Researcher: The binder covers a patch of strands and adjoining loops on small ribosomal subunit protein uS4c from grasses (Poaceae). The sequence here may be just one domain of that protein.

Target: MRLDNILFRLGMASTIPGARQLVNHRHILVNGRIVDIPSFRCKPRDIITTKDNQRSKRLVQNYIASSDPGKLPKHLTVDTLQYKGLVKKNSR

Starting minibinder, 71 residues: PSVAERFMDLFFELLDLRDAGAPLEERYRVAIRLRNFTRRNARERDADYRMYVDFGSRFIRRAIRRYRRSQ

In silico complex, binder last:
């Protein structure tokens, strides 16, 4: 699953173009490393985090505050207080 | 399997129970196993393991607190 789609599904961005912008501007880490390629394919057990600075955290916080937690797919988990996501397999 | 993989297997059990709406006591028992796991492996330096524990720690504590409040 592409990183930009995952961010959208997690509620860390309100649109796919918004998710791509977060990635392109280096606000997003996968397993503690910056990933700036929106088409990056995440795998199970990947942890998606926000860069540790106030601008990055505030951007993601605003999206999460406006998101619908009931729409979260089964293969994803989010910590809305720490702005972190986890990819899990929904079929296993 | 690595320490990180063993932690995440057990953590996925907790998440699966939560997502299934399992009784708080059942979630609590898995959360206690996770807490004990992290205590036994407190000296583990693997970066993936430490990152997983950091992510999971709040989920673990919440499951424990919720059950204890329900007693």
């Amino acid at each position: 699953m592409r990183l930009d789609n995952i961010l959208f599904r997690l509620g860390m961005a309100s649109t796919i173009p918004g998710a791509r912008q977060l990635v392109n501007h280096r606000h997003i880490l996968v397993n503690g490393r910056i990933v700036d390629i929106p088409s990056f394919r995440c795998k199970p057990r990947d942890i998606i985090t926000t860069k540790d600075n106030q601008r990055s955290k505030r951007l993601v916080q605003n999206y999460i505050a406006s998101s619908d937690p009931g729409k979260l797919p089964k293969h994803l988990t989010v910590d809305t207080l720490q702005y972190k996501g986890l990819v899990k397999k929904n079929s296993r | 399997p690595s320490v990180a993989e063993r932690f995440m297997d057990l953590f996925f059990e907790l998440l699966d129970l939560r997502d299934a709406g399992a009784p708080l006591e059942e979630r609590y028992r898995v959360a206690i196993r996770l807490r004990n796991f992290t205590r036994r492996n407190a000296r583990e330096r693997d970066a993936d393991y430490r990152m997983y524990v950091d992510f999971g720690s709040r989920f673990i504590r919440r499951a424990i607190r919720r059950y204890r409040r329900s007693q």

How do the two meet?

Modeller: Every structure and change in binding here is a computational prediction, and none is an experimental observation. From the binder's first helix, M8, F11, F12 and L15 lie across target R45, T77, L86 and K88. Binder D9 forms a salt bridge with R45, while D16 and D19 pair with K88. From the third helix, M51, Y52, F55 and F59 cover a surface that includes target I47, T77 and L86. Binder D54 pairs with target K84, and binder R58 with target D79. This design is our baseline until a variant improves on it.

Researcher: How does F59H look for binding?

Modeller: Poor; predicted binding deteriorates. Binder F59 rests against target T77 and D79, and with histidine the complex cannot be placed reliably. A smaller, more polar ring may cover that strand less well. F59 stays.

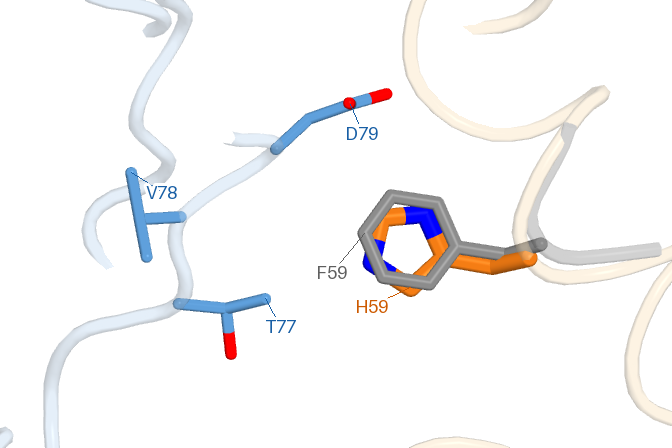
F59H beside target T77, V78 and D79, with the old side chain gray, the new one orange and target residues blue. These views use one predicted model apiece and draw its polar contacts as dashes; only those that persist from model to model count as bonds in the text.

Researcher: Does the F55L variant bind less or more avidly than the baseline?

Modeller: Less avidly, by prediction, so it is dropped. Binder F55 spans target I47, K84, G85 and L86. Leucine is also hydrophobic but probably lacks the ring's breadth, though the variant's docking is too uncertain to show this.

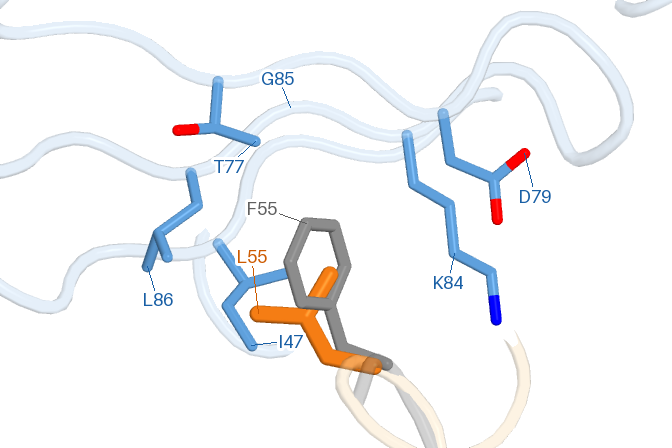
F55L overlaid on the baseline pose, near target I47, K84, G85 and L86.

Researcher: How's binding affected by M51R?

Modeller: Positively, in the prediction. Methionine touches target N31 and I47. Arginine gives up I47 but stays against N31 and donates a hydrogen bond to its backbone, a plausible source of the gain. Elsewhere, binder F55 picks up target T77, while R58 loses target Q82 and F59 loses target D79. M51R joins the baseline.

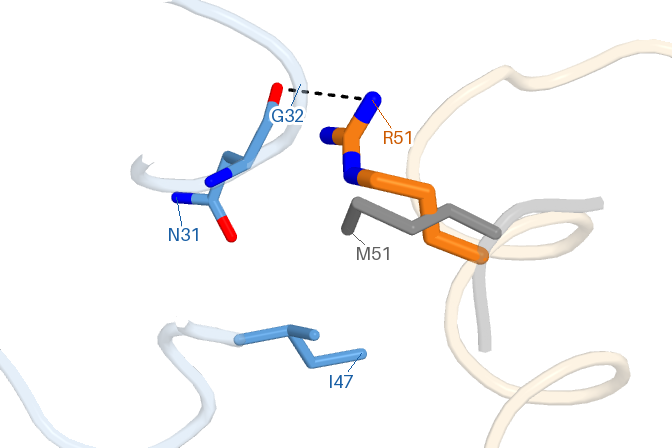
M51R with target N31, G32 and I47.

Researcher: How does L15G+D19W look?

Modeller: Very poor; predicted binding deteriorates sharply, and neither is kept. Binder L15 lies against target T77 and K88, and D19 pairs with K88. Glycine removes a side chain and can loosen a helix, while tryptophan removes the charge. No dependable arrangement emerges, and either could be responsible.

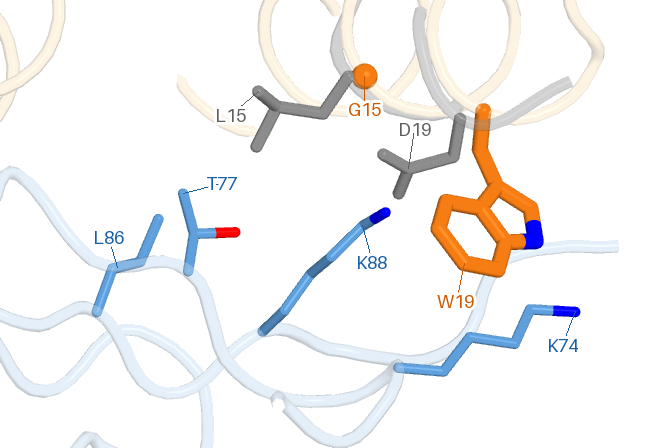
L15G+D19W overlaid on the baseline pose, near target K74, T77, L86 and K88.

Researcher: Is F12M+F55P a less or more avid binder than the baseline?

Modeller: Far less avid, as modelled, with its placement unresolved. Both rings disappear, F12 from against target R45 and K88, and F55 from the strands. Proline probably also distorts the third helix, but the effects cannot be separated. The baseline stands.

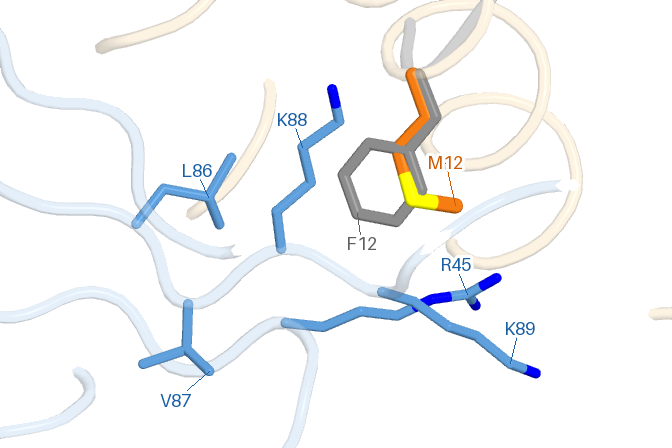
F12M overlaid on the baseline pose, near target R45, L86 and K88.

Researcher: What does E25A do to binding?

Modeller: Very little, according to the prediction. Position 25 is on the binder's second helix, where neither glutamate nor alanine keeps in contact with the target. The substitution is not carried forward.

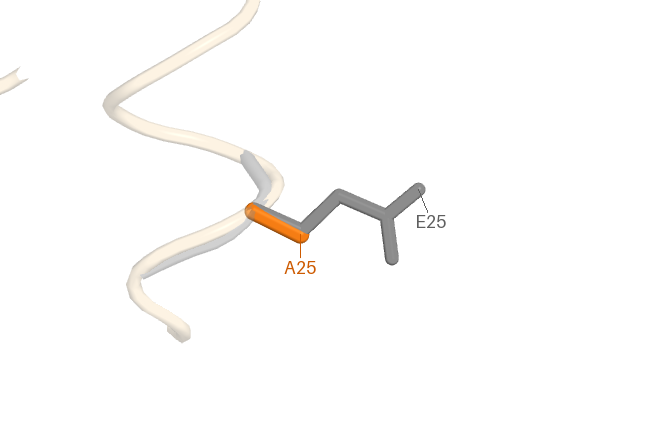
E25A, with no target residue near enough to draw.

Researcher: What is the outlook for F12W?

Modeller: Very poor; computed binding falls steeply. Binder F12 fits against target R45 and K88, and the larger tryptophan may be hard to accommodate there. The variant has no trustworthy bound structure to confirm that, and it is set aside.

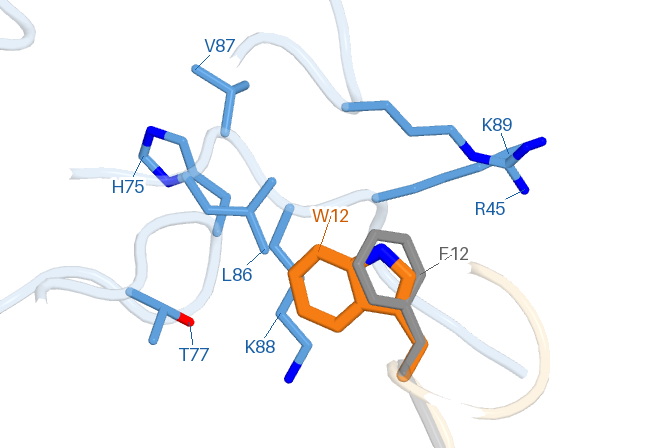
F12W overlaid on the baseline pose, near target R45, T77, L86 and K88.

Researcher: Does D19K bind less or more avidly?

Modeller: It is expected to bind far less avidly. Binder D19 forms a salt bridge with target K88, and lysine would put like charges together. Repulsion is a reasonable inference, although where the variant sits is unclear. D19 stays.

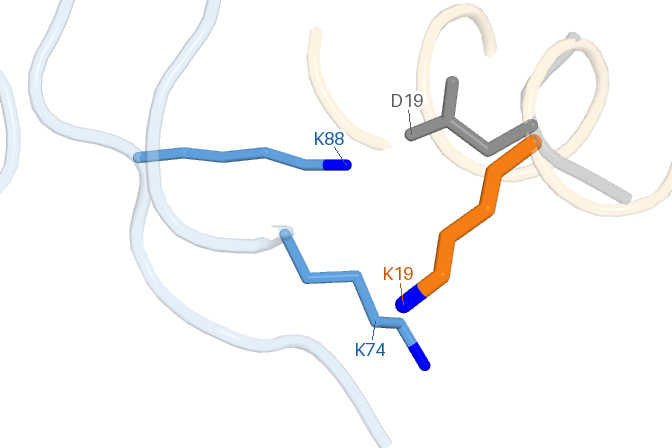
D19K overlaid on the baseline pose, near target K74 and K88.

Researcher: How's binding affected by R51S?

Modeller: Very negatively, in the model. Binder R51 lies along target N31 and bonds to its backbone. Serine can donate a hydrogen bond too, but is probably too short to reach that loop. Its contacts cannot be assigned reliably, and R51 remains.

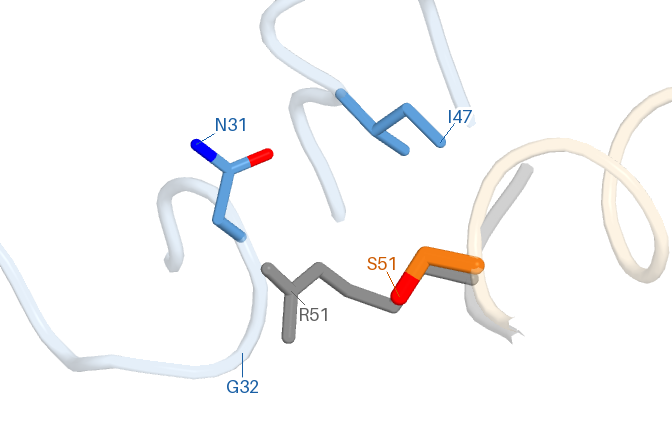
R51S with target N31, G32 and I47.

Researcher: How does R18K look for binding?

Modeller: Poor; predicted binding weakens, and the docking becomes uncertain. Binder R18, on the first helix, only grazes target T77, and lysine preserves its charge, so the contacts don't explain this. R18 is retained.

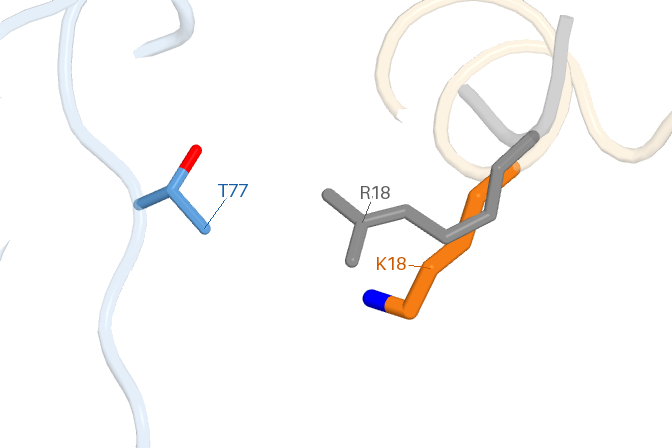
R18K beside target T77.

Researcher: Would F12N hold the target less or more tightly than the baseline?

Modeller: Much less tightly, by prediction, so it is rejected. The binder loses its ring against target R45 and K88 and finds no clear position. Short, neutral asparagine presumably offers neither comparable packing nor a charge to attract those residues.

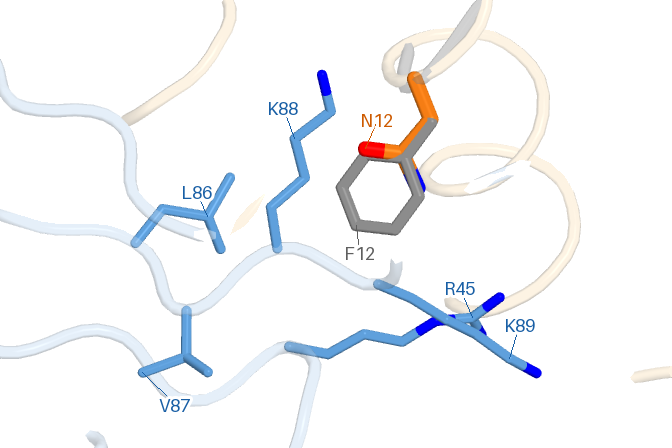
F12N overlaid on the baseline pose, near target R45, K88 and K89.

Researcher: How does binding respond to F12Y+F59L?

Modeller: With a large predicted loss. Tyrosine adds a hydroxyl to the ring facing target R45 and K88, while leucine replaces the ring on target T77. The modelled complex is unreliable, and the loss cannot be apportioned. Neither goes forward.

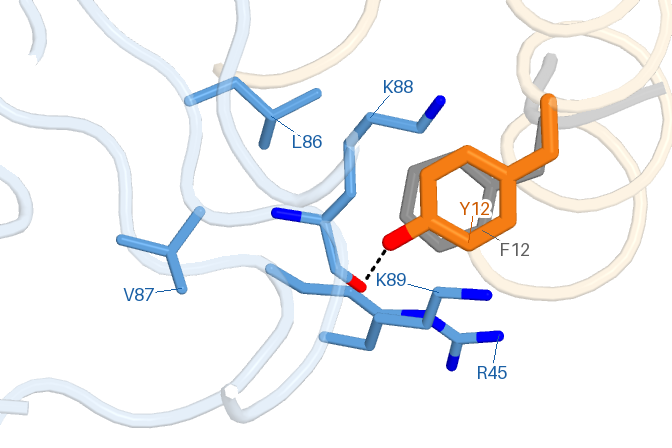
F12Y with target R45, L86, K88 and K89.

Researcher: How does E5Q+M8V look?

Modeller: Unremarkable, with predicted binding about unchanged. Binder position 5 only brushes target R45 with either side chain. V8 keeps methionine's contact with R45 but loses target L86, which binder F12 now touches, perhaps compensating. Binder F55 also loses target I47. The baseline stays as it is.

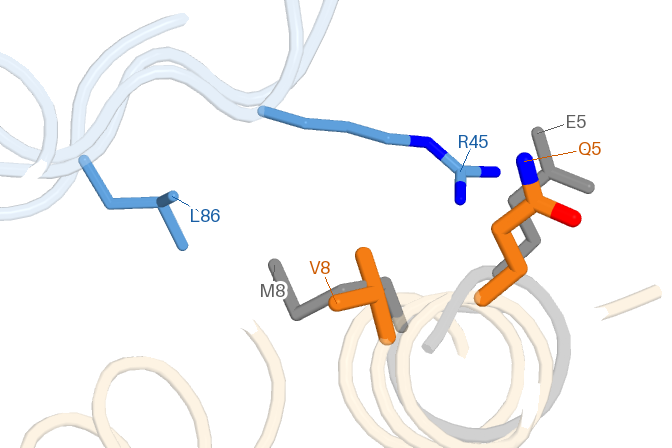
E5Q+M8V with target R45 and L86.

Researcher: Does F12E+R69A bind less or more avidly than the baseline?

Modeller: Far more avidly, in the prediction. Where phenylalanine simply lies against target R45 and K88, E12 forms a salt bridge with R45, rests on K88 and K89, and hydrogen-bonds to the backbone of K89 and N90. Binder R58 regains target Q82, and F59 regains target D79. Position 69, on the third helix, has no lasting target contact before or after. A carboxylate seems well suited to this basic patch, but neither substitution appears alone, so the gain belongs to the pair. Both join M51R in the baseline.

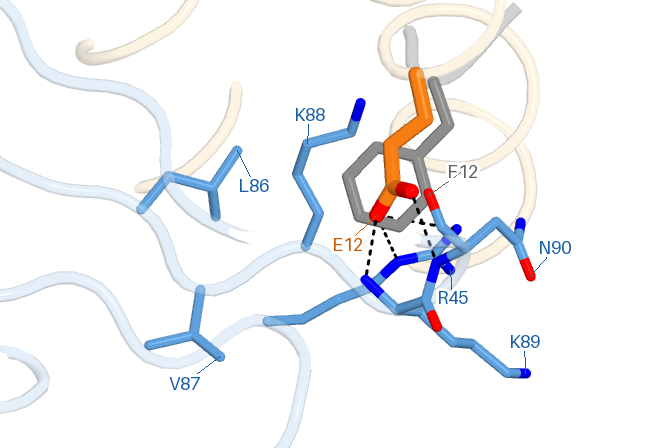
F12E with target R45, K88, K89 and N90.

Researcher: How's binding affected by E5S+F59H?

Modeller: Negatively, as computed. Binder position 5 goes from skimming target R45 to making a backbone hydrogen bond with it. However, H59 scarcely reaches target D79, whereas phenylalanine covers both T77 and D79. That agrees with the earlier loss from F59H alone. Neither is adopted.

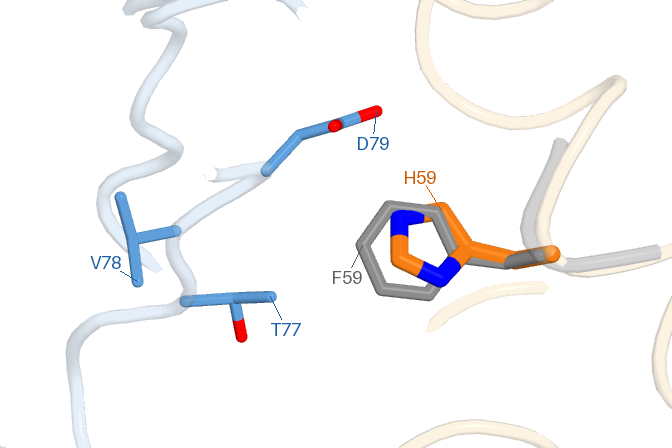
F59H with target T77, V78 and D79.

Researcher: How does F55M look for binding?

Modeller: Poor; modelled binding deteriorates. Methionine keeps target I47 and K84 but loses T77, G85 and L86. Together with F55L, this suggests that the strands call for a broad, flat side chain, and that hydrophobicity alone is insufficient. F55 stays.

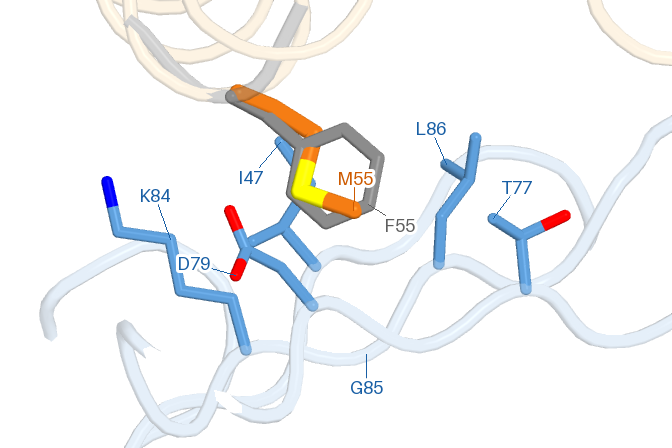
F55M with target I47, T77, K84, G85 and L86.

Researcher: Is the D9H variant less or more avid?

Modeller: Far less avid, by prediction. The salt bridge from binder D9 to target R45 gives way to a glancing touch. Binder E12 also loses its contact with target K88 and its hydrogen bond to the N90 backbone, so D9 may help position this stretch of helix. It is retained.

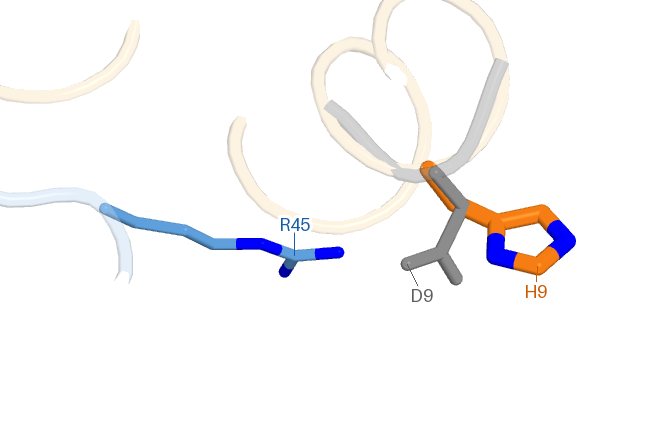
D9H beside target R45.

Researcher: What does F11Y+E12Y do to binding?

Modeller: It greatly weakens predicted binding and leaves the binder's placement in doubt. Binder F11 sits against hydrophobic target L86, where a hydroxyl may be unwelcome. E12Y removes the carboxylate that engages target R45 and the backbone of K89 and N90. Either could contribute, and both are discarded.

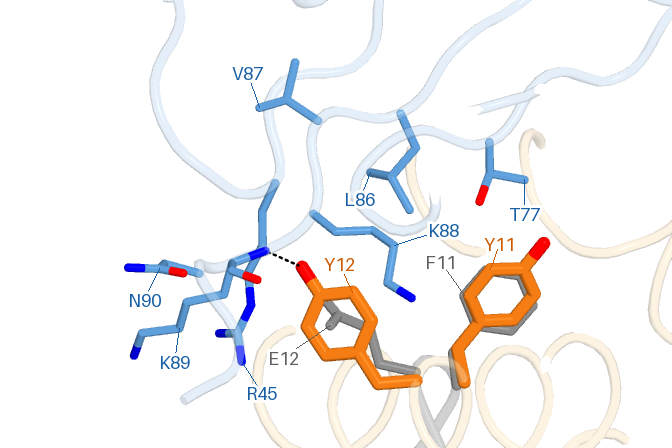
F11Y+E12Y with target R45, L86, K88, K89 and N90.

Researcher: How does D9M+R18T look?

Modeller: Very poor; computed binding drops sharply. M9 hardly meets target R45, with no salt bridge, and T18 lacks arginine's faint touch on target T77. Binder L15 also loses T77, and E12 again loses target K88 and N90. The resemblance to D9H points to the missing acid, though R18T may contribute. Neither is kept.

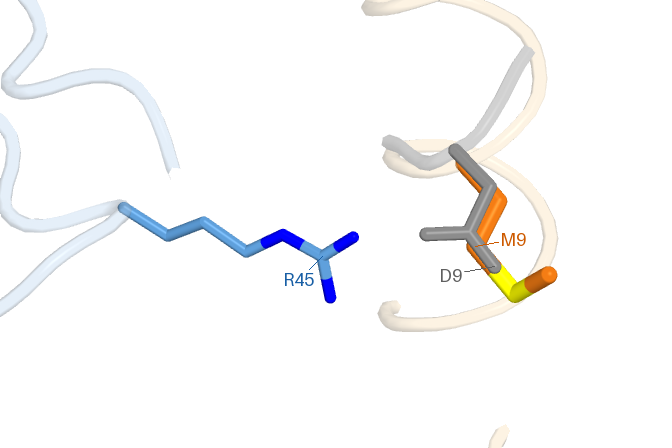
D9M beside target R45.

Researcher: Which design comes out best overall?

Modeller: The one carrying M51R+F12E+R69A. It is predicted to bind far better than the starting design, and its interface is modelled with confidence.

Final sequence: PSVAERFMDLFEELLDLRDAGAPLEERYRVAIRLRNFTRRNARERDADYRRYVDFGSRFIRRAIRRYRASQ

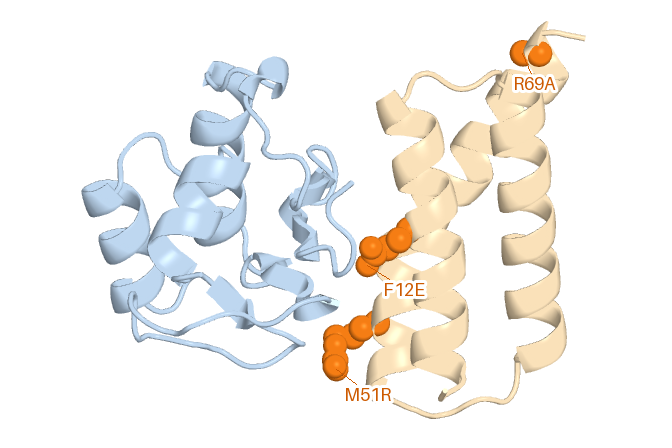
The whole final complex, with the target pale blue, the binder pale orange and the side chains changed by M51R+F12E+R69A as orange spheres.

Researcher: What does this target want from a binder?

Modeller: The predictions favor acidic side chains along the first helix, facing the target's basic residues. Binder D9 and E12 pair with target R45, and D16 and D19 with target K88. E12 also reaches the backbone of the adjoining loop, though its benefit is seen only alongside R69A. Among these acids, binder M8, F11 and L15 supply hydrophobic contact around target L86 and T77.

On the third helix, the predictions favor phenylalanine at 55 and 59 to cover the strands, and a long hydrogen-bond donor, arginine, at 51 to reach target N31. Binder Y52 bonds to the backbone of target R45, while D54 and R58 complement target K84 and D79. Those binder positions, like D16, are supported by their modelled contacts alone.

The predictions argue against removing the acid at 9, reversing the charge at 19, shortening 51 to serine, or trading the rings at 55 and 59 for smaller or more polar side chains. They also disfavor tryptophan or asparagine at 12, and even the conservative change to lysine at 18.